The target was a DUF2529 domain-containing protein from Fictibacillus.

Target sequence: MLKIFSTQLAGIFQNIEKSSEEAVEDAARLLAQSLVSDGTVYFHGTDEMMAVAYEGVTGPNAIPSSHFYDEKTALTAMDTVIVSARFAACEKSAAIAGAAREAGTRTIFIGAAEKGTDLDSLPYDVVLDTKAVRGLIPQDDGTRTALPSAICGLYVYQALHITVSEYLEEI

Starting nanobody, numbered sequentially along the chain: DVQLVESGGGLVQPGGSLRLSCAASESIVKKHAMAWYRQGPGEQRELVAVISRKGDAFYADSVKGRFTISRDNAKNMVYLLMSNLRPEDTAVYYCNRYKRGPWGQGTQVTVSS

The predicted pose of the binder on its target:
């Protein structure tokens, strides 16, 4: 069972690697510009995707001078907001990013784009697709388990952090 | 020892342009993100621009849209093209690896009518 999960997860990582280079570079450029401009990077995560926010703010590879987003945050055009959710259709994440965009703040989303999601209608400057759209392990009742949203979100975050570090050498 | 030699400064009128050059050792420019800094009279040294090894450029808010950083790895050079200069751009300009020292002598830029 773990071998099946590991094989499926590695397949998702390969898909992200092959398909997300441009988006990761675009997101890294937005982040680097905020850092050079002395802007602040804010993180928000819904449910299990809060793991991405914790990695970004408090982890060993955190973004310098970053903070958790809250509704009292006064955003500026020099700032970047990174919102993460299981799926791109998340209304909470879109509300945060929409308010941020009205303040001129750069917006990045981390999460899976389900089939049929109109990404162009969402208030994100860059979407980093986790590709984690369903559970990886089929069950006897026809359902699926082991939805790897947080694992894939952390993979994407590390790709972002690595790329920003390459642009600015060390952050 | 890391050696960085800045040049191209001078006296210029407001609205004018200058191109600064930075000659560094061969192993530094191509291996690192490079930056320009400046220090005005009685001020702390501040970051002006950064260019990644891949050529992506990032700017302090005060100079964005007016300055252009570039690199020439084959010549081991970093440049700063300054346009639409203002009196507040008056400073000694330094080149270095991003977030690293030591510092050279810099090159003086004076914007005055």
């Amino acid at each position: 069972m773990l071998k099946i999960f590991s094989t499926q997860l590695a397949g998702i990582f390969q898909n992200i690697e092959k398909s997300s280079e441009e988006a990761v570079e675009d997101a890294a450029r937005l982040l680097a510009q905020s850092l050079v401009s002395d802007g602040t990077v804010y993180f928000h995560g819904t449910d299990e995707m809060m793991a991405v926010a914790y990695e970004g703010v408090t982890g060993p590879n955190a973004i310098p001078s970053s903070h958790f987003y809250d509704e009292k945050t006064a955003l500026t055009a020099m700032d970047t907001v990174i919102v993460s959710a299981r799926f791109a259709a998340c209304e909470k994440s879109a509300a945060i990013a929409g308010a941020a965009r009205e303040a001129g703040t750069r917006t990045i989303f981390i999460g899976a784009a389900e089939k049929g999601t109109d990404l162009d209608s969402l208030p994100y400057d860059v979407v980093l697709d986790t590709k984690a759209v369903r559970g990886l392990i089929p069950q006897d009742d026809g359902t699926r388990t082991a939805l790897p949203s947080a694992i894939c979100g952390l993979y994407v975050y590390q790709a972002l952090h690595i790329t920003v570090s390459e642009y600015l050498e060390e952050i | 020892d890391v050696q960085l030699v800045e040049s191209g400064g001078g006296l210029v009128q407001p609205g004018g342009s200058l191109r600064l050059s930075c000659a560094a050792s061969e192993s530094i420019v191509k291996k690192h993100a490079m930056a320009w800094y400046r220090q005005g009279p009685g001020e702390q040294r501040e970051l002006v621009a950064v260019i990644s090894r891949k050529g992506d450029a990032f700017y302090a808010d005060s100079v964005k849209g007016r300055f252009t950083i570039s690199r020439d790895n084959a010549k081991n050079m970093v440049y700063l093209l300054m346009s639409n200069l203002r009196p507040e751009d008056t400073a000694v300009y330094y080149c270095n690896r991003y977030k690293r020292g030591p510092w050279g002598q810099g090159t003086q830029v004076t914007v005055s009518s």

All structures and binding effects here were predicted by computation, and none was measured in a lab.

The first step was Y59E in the binder's CDR2, where the tyrosine hydrogen-bonded to target Q33 through its backbone. The substitution made for a better predicted binder and became the incumbent. The backbone bond survived, binder D61 gained hydrogen bonds to target Q33 and S37, and binder A33 gained one to target E169, although binder F58 lost some packing. An unfavorable approach between binder K64 and target R106 also disappeared, so the glutamate may have helped by settling its charged neighborhood.

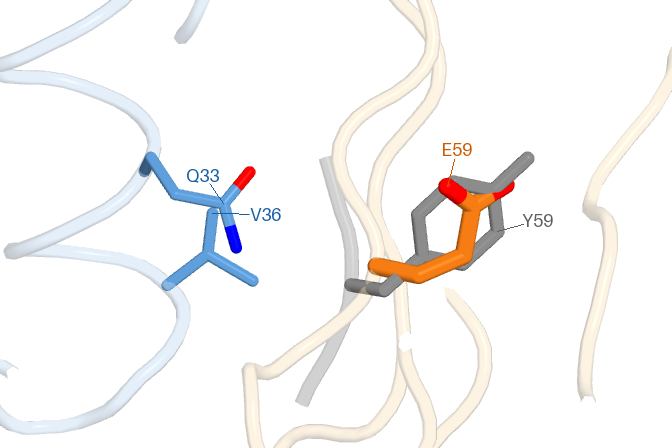
Y59E near target Q33 and V36, with the old side chain in gray, the new one in orange and target residues in blue. The close-ups each come from a single predicted structure, whose polar contacts are dashed; the description keeps to bonds found in a majority of the models.

Next came F58A+Y98R. F58 in CDR2 lay against target R29, A32, V36 and Y167, while Y98 in CDR3 rested on target L168. The computed call was that binding went sharply down. The variant could not be placed reliably on the target. Stripping one ring and putting a charge beside a leucine could each have cost hydrophobic contact.

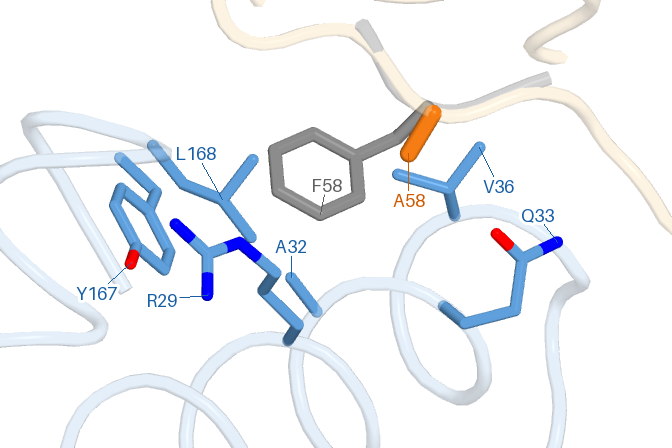
F58A superimposed on the incumbent's pose, with target R29, A32, Q33, V36, Y167 and L168.

E59D+K99E altered the residue whose backbone bonded to target Q33, along with a CDR3 lysine that grazed target E170. Predicted affinity was lower than the incumbent's. D59 kept the backbone bond, but E99 had no lasting contact. Repulsion from the target's acidic E169 and E170 was a plausible cause, though the shorter side chain at 59 could also have contributed.

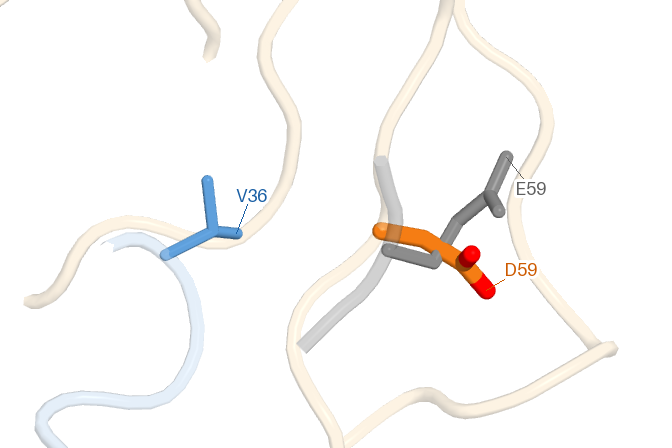
E59D, shown with target V36.

A33H enlarged a CDR1 alanine that touched target E169 and hydrogen-bonded to it through the backbone. Relative to the incumbent, modelled binding deteriorated badly. Yet the histidine bonded to the backbone of target E166 and E169 and touched Y167 and L168, while binder K54 gained a salt bridge to target E166. Those gains did not explain the result; perhaps the ring fitted only with strain.

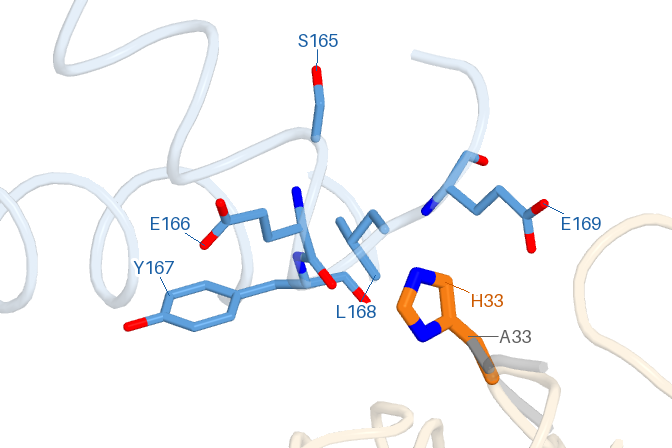
A33H beside target residues S165 through E169.

F58L changed only the ring that covered target R29, A32, V36 and Y167. Applied to the incumbent, it was predicted to disfavor binding strongly. No dependable binding mode emerged. Hydrophobicity alone was evidently not enough, and leucine probably had the wrong shape for this patch between target helices.

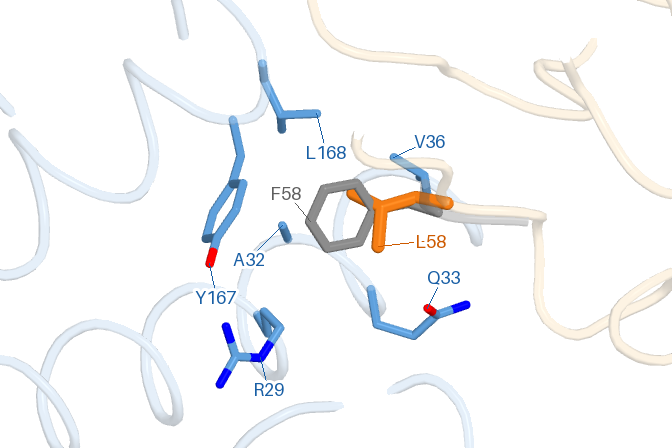
F58L among target R29, A32, Q33, V36, Y167 and L168.

A57G+R100G involved a CDR2 alanine with no persistent target contact and a CDR3 arginine salt-bridged to target E170. The pair made for a better binder in the prediction and was carried forward. Neither glycine held a contact with the target, so the interactions offered no explanation. Extra backbone freedom may have let the loops settle, but neither substitution could be credited alone.

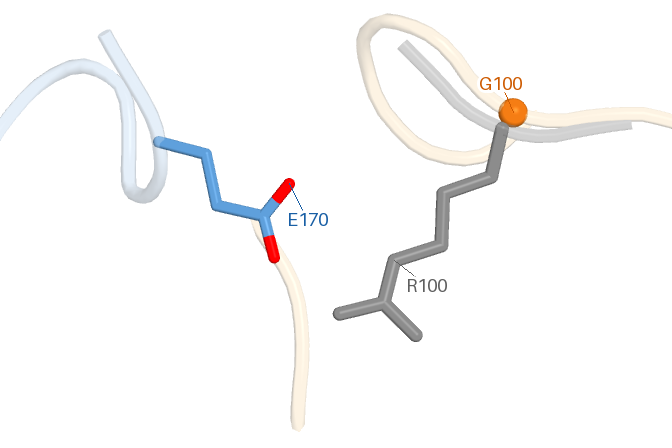
R100G, shown with target E170.

In V50I+E59D, the binder's CDR2 valine had been nestled against target V36 and L168, and its glutamate had the backbone bond to target Q33. The call here was that predicted binding fell steeply. The complex had no trustworthy arrangement. Isoleucine's extra carbon may have crowded a snug site, although E59D had now appeared in two losing pairs and could have shared the blame.

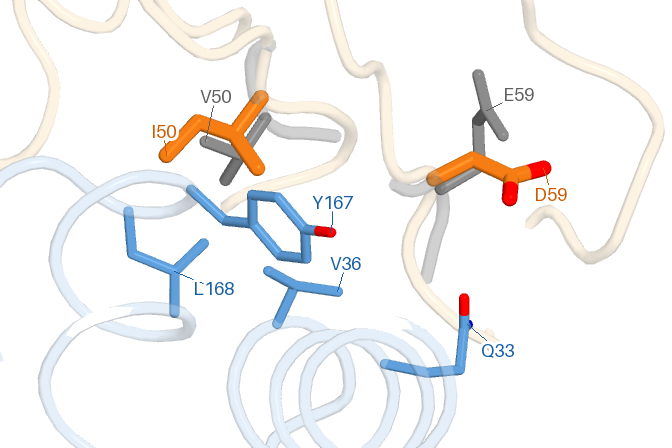
V50I+E59D with target Q33, V36, Y167 and L168.

A33Y+S52I replaced two small binder residues, the alanine whose backbone bonded to target E169 and a CDR2 serine lying against target Y167. The variant's computed affinity was far below the incumbent's. Its position on the target was unresolved. Added bulk probably kept the loops from approaching the end of the target helix, consistent with A33H.

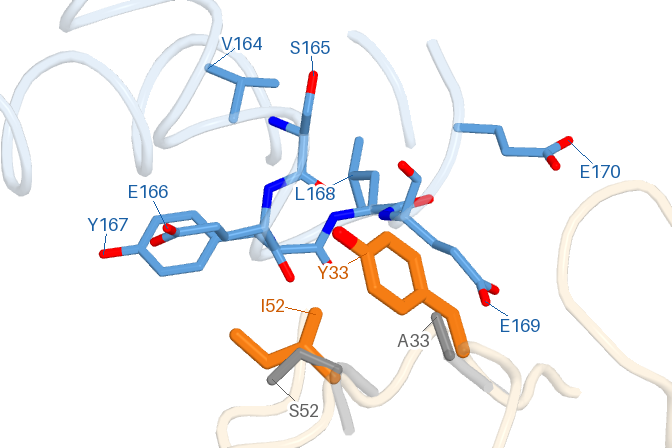
A33Y+S52I overlaid on the incumbent's pose, with target V164 through E170.

D56E lengthened a CDR2 aspartate that leaned on target Y167. Predicted binding persisted essentially unchanged, and the incumbent stayed. The glutamate kept that contact and added a salt bridge to target R29. The ion pair may have repaid little more than the cost of desolvating and ordering a longer side chain.

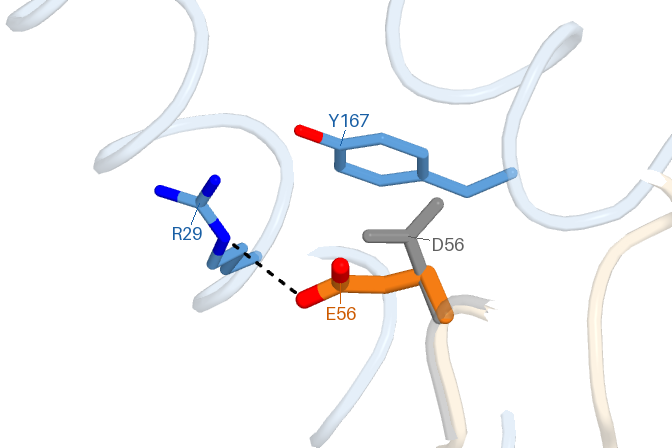
D56E with target R29 and Y167.

D56V+F58Y changed both that aspartate, next to target Y167, and the phenylalanine over target R29, A32, V36 and Y167. In the model, the combination heavily disfavored binding. It yielded no credible docked structure. The tyrosine hydroxyl may have been hard to bury, or valine may have been a poor replacement for a polar residue; this step could not separate the two.

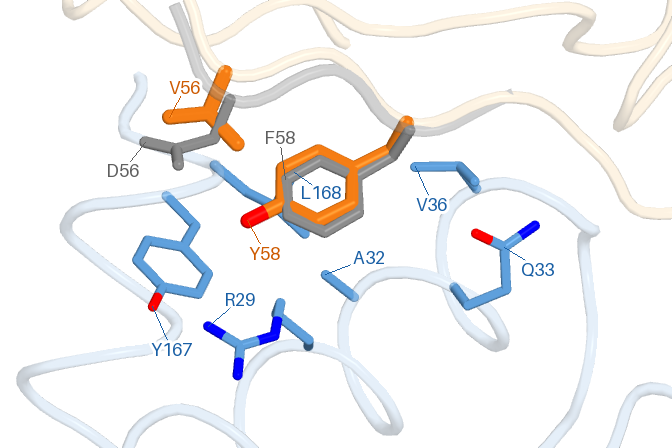
D56V+F58Y with target R29, A32, Q33, V36, Y167 and L168.

E59I put a hydrophobic side chain on the binder residue whose backbone bonded to target Q33. It made for a much worse predicted binder. That bond remained, but binder D61 lost hydrogen bonds to target Q33 and S37, binder D56 left target Y167, and binder K64 again sat near target R106. This largely mirrored Y59E, suggesting that glutamate supported the surrounding polar network. Tyrosine and isoleucine made the same backbone bond, so that bond could not account for the differences.

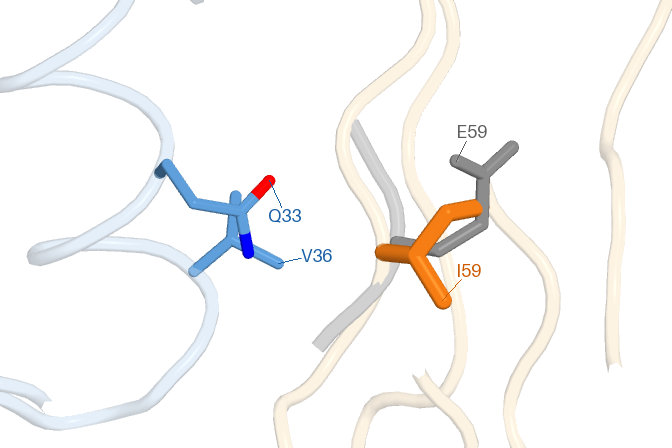
E59I near target Q33 and V36.

K99I replaced the CDR3 lysine that lightly brushed target P64 and E170. The computed verdict was that binding dropped a long way. No convincing pose was found. Despite its slight contact, the lysine may have supplied useful positive charge near the target's acidic tail, which would also fit the E59D+K99E result.

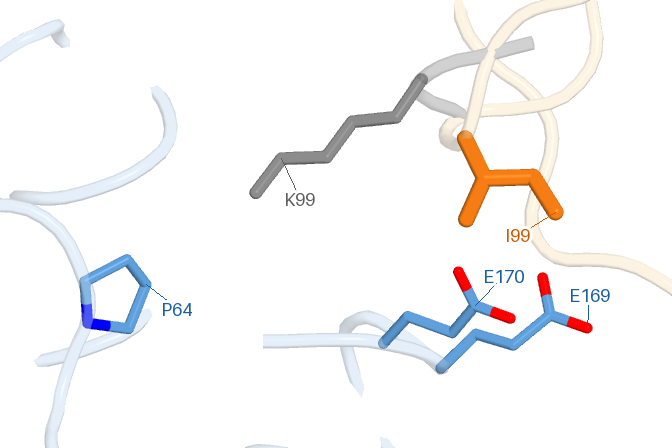
K99I superimposed on the incumbent's pose, with target P64, E169 and E170.

D56W swapped the binder's aspartate beside target Y167 for a large aromatic. Expected affinity came out much lower than the incumbent's. The tryptophan touched both R29 and Y167 of the target, so the loss was not apparent from contacts alone. Its bulk, or the missing acid near an arginine, may have outweighed the added surface.

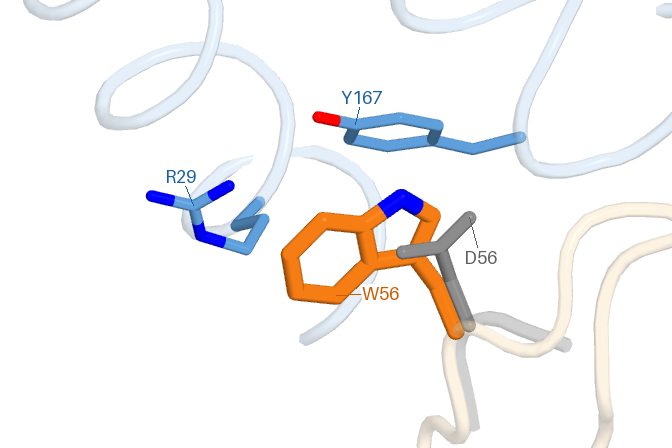
D56W with target R29 and Y167.

D56T+F58I again changed the binder's aspartate at target Y167 and its ring over target R29, A32, V36 and Y167. Modelled binding stayed about level, and the incumbent was retained. T56 still met Y167, while I58 gave up Y167 and picked up target Q33. Binder K54 gained a salt bridge to target E166, and binder V50 lost touch with target V36. Given F58L, either isoleucine's branching suited the patch better than leucine's or the threonine compensated.

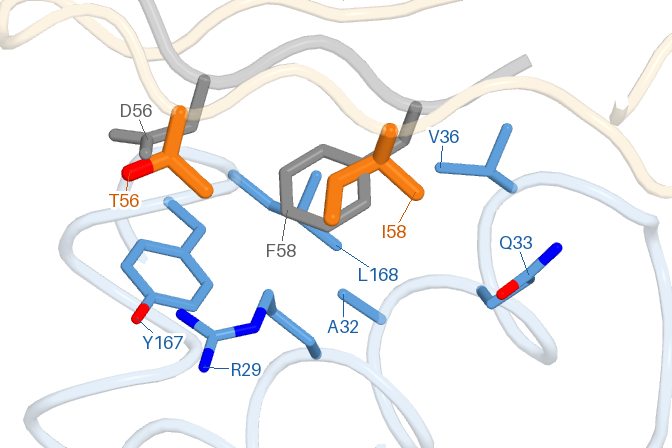
D56T+F58I with target R29, A32, Q33, V36, Y167 and L168.

Y98L+K99R changed adjacent CDR3 residues, the tyrosine resting on target L168 and the lysine skimming target P64 and E170. Applied to the incumbent, the pair was predicted to favor binding, and it took over. L98 kept the L168 contact, and R99 hydrogen-bonded to the backbone of target L168 and E169. Binder A33 regained packing against E169, while binder H32 lost its hydrogen bond and packing there. Arginine's guanidinium group suits the exposed carbonyls at the end of a helix, a likely benefit, though the leucine could have helped too.

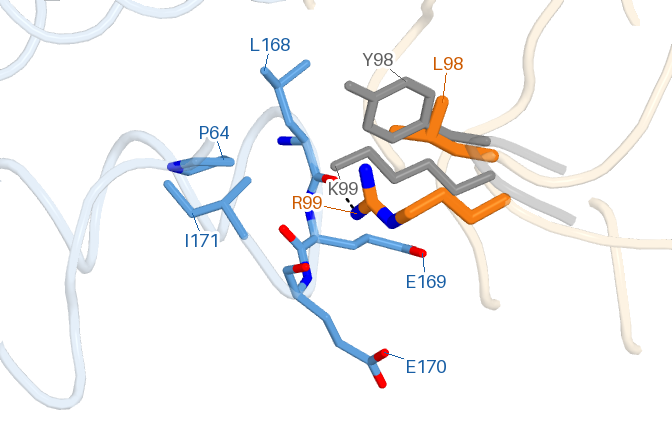
Y98L+K99R with target P64, L168, E169, E170 and I171.

S52R put a long, charged side chain in place of the CDR2 serine against target Y167. The result was a far poorer predicted binder. The model could not settle on a bound orientation. This time the position was changed alone, and as with the isoleucine tried earlier, lack of room seemed the likeliest problem.

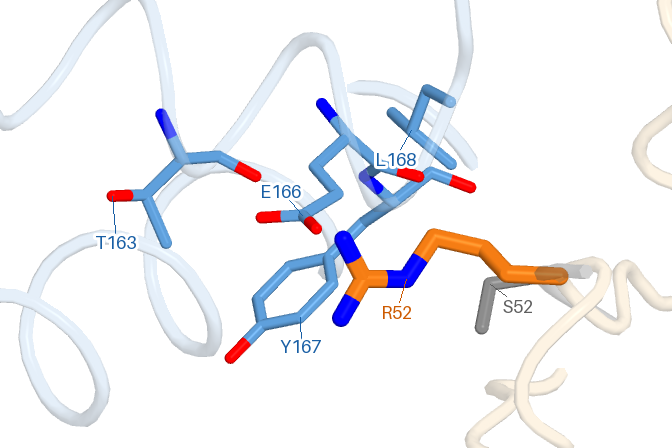
S52R overlaid on the incumbent's pose, with target T163, E166, Y167 and L168.

A33R replaced the CDR1 alanine that sat against target E169 and bonded to it through the backbone. The call was that computed binding went far down. There was no reliable pose, despite the apparent charge match with the glutamate. Histidine, tyrosine (in a pair) and arginine had all fared badly here, pointing to a size limit.

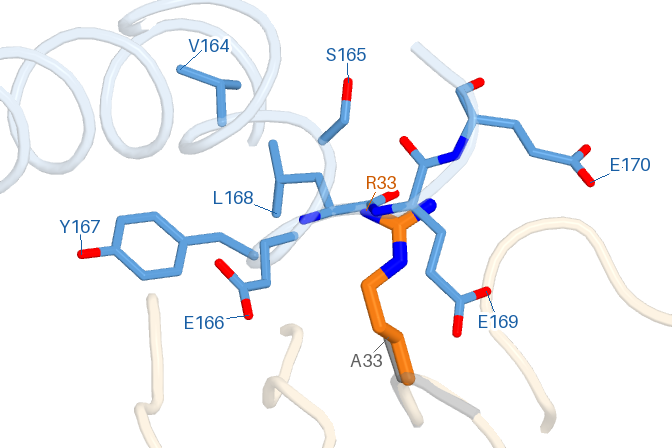
A33R superimposed on the incumbent's pose, with target V164 through E170.

H32S+D56N changed a CDR1 histidine that by then only grazed target E169, together with the aspartate beside target Y167. Predicted affinity was lower than the incumbent's. S32 still grazed E169 and N56 still met Y167, leaving no obvious structural cause. The histidine may have helped shape its loop, or the lost charge at 56 may have mattered, although the threonine variant had tolerated that loss.

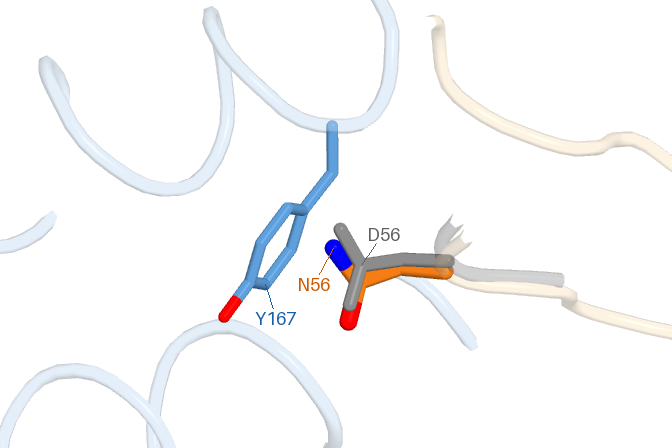
D56N with target Y167.

The best design overall therefore carried A57G+Y59E+Y98L+K99R+R100G. It was predicted to bind far better than the starting nanobody, with moderate confidence in the modelled interface.

Final sequence: DVQLVESGGGLVQPGGSLRLSCAASESIVKKHAMAWYRQGPGEQRELVAVISRKGDGFEADSVKGRFTISRDNAKNMVYLLMSNLRPEDTAVYYCNRLRGGPWGQGTQVTVSS

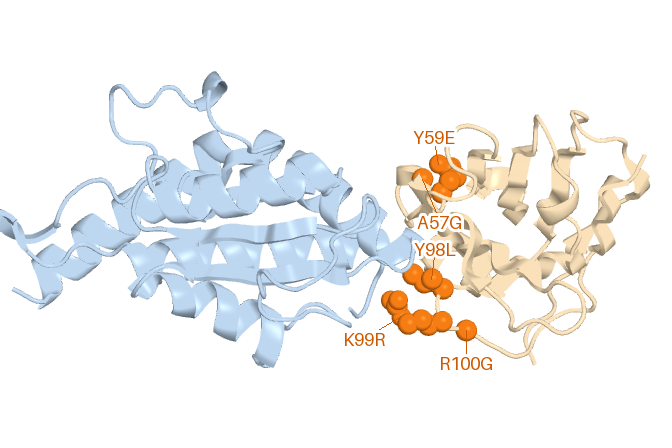
The whole final complex, with the target in pale blue, the binder in pale orange and side chains that differ from the start as orange spheres.

The predictions favored a closely fitted hydrophobic center over the target's helical residues A32, V36, Y167 and L168, supplied by binder L47, V50, F58 and L98. Phenylalanine was the dependable choice at 58, with isoleucine tolerated alongside D56T. Binder positions 33 and 52 did best small, as alanine and serine, apparently letting the loops lie close to target Y167 and E169.

Around that center, the predictions favored polar side chains. Glutamate at binder position 59 went with a network in which binder D61 hydrogen-bonded to target Q33 and S37 and, in the final model, formed a salt bridge with target R106. Position 99 did best with a positive charge, in the final design an arginine reaching the backbone of target L168 and E169. Position 56 accepted aspartate or glutamate, or threonine alongside F58I, and glycines at 57 and 100 were favored as a pair.

The predictions argued against bulk at binder positions 33, 52 and 56, leucine or alanine at 58, and isoleucine at 59 or 99. Variants carrying I50, Y58, D59, R98 or E99 also lost, though only in combinations. Extra contacts were a poor guide on this target, since several substitutions added them without improving predicted binding.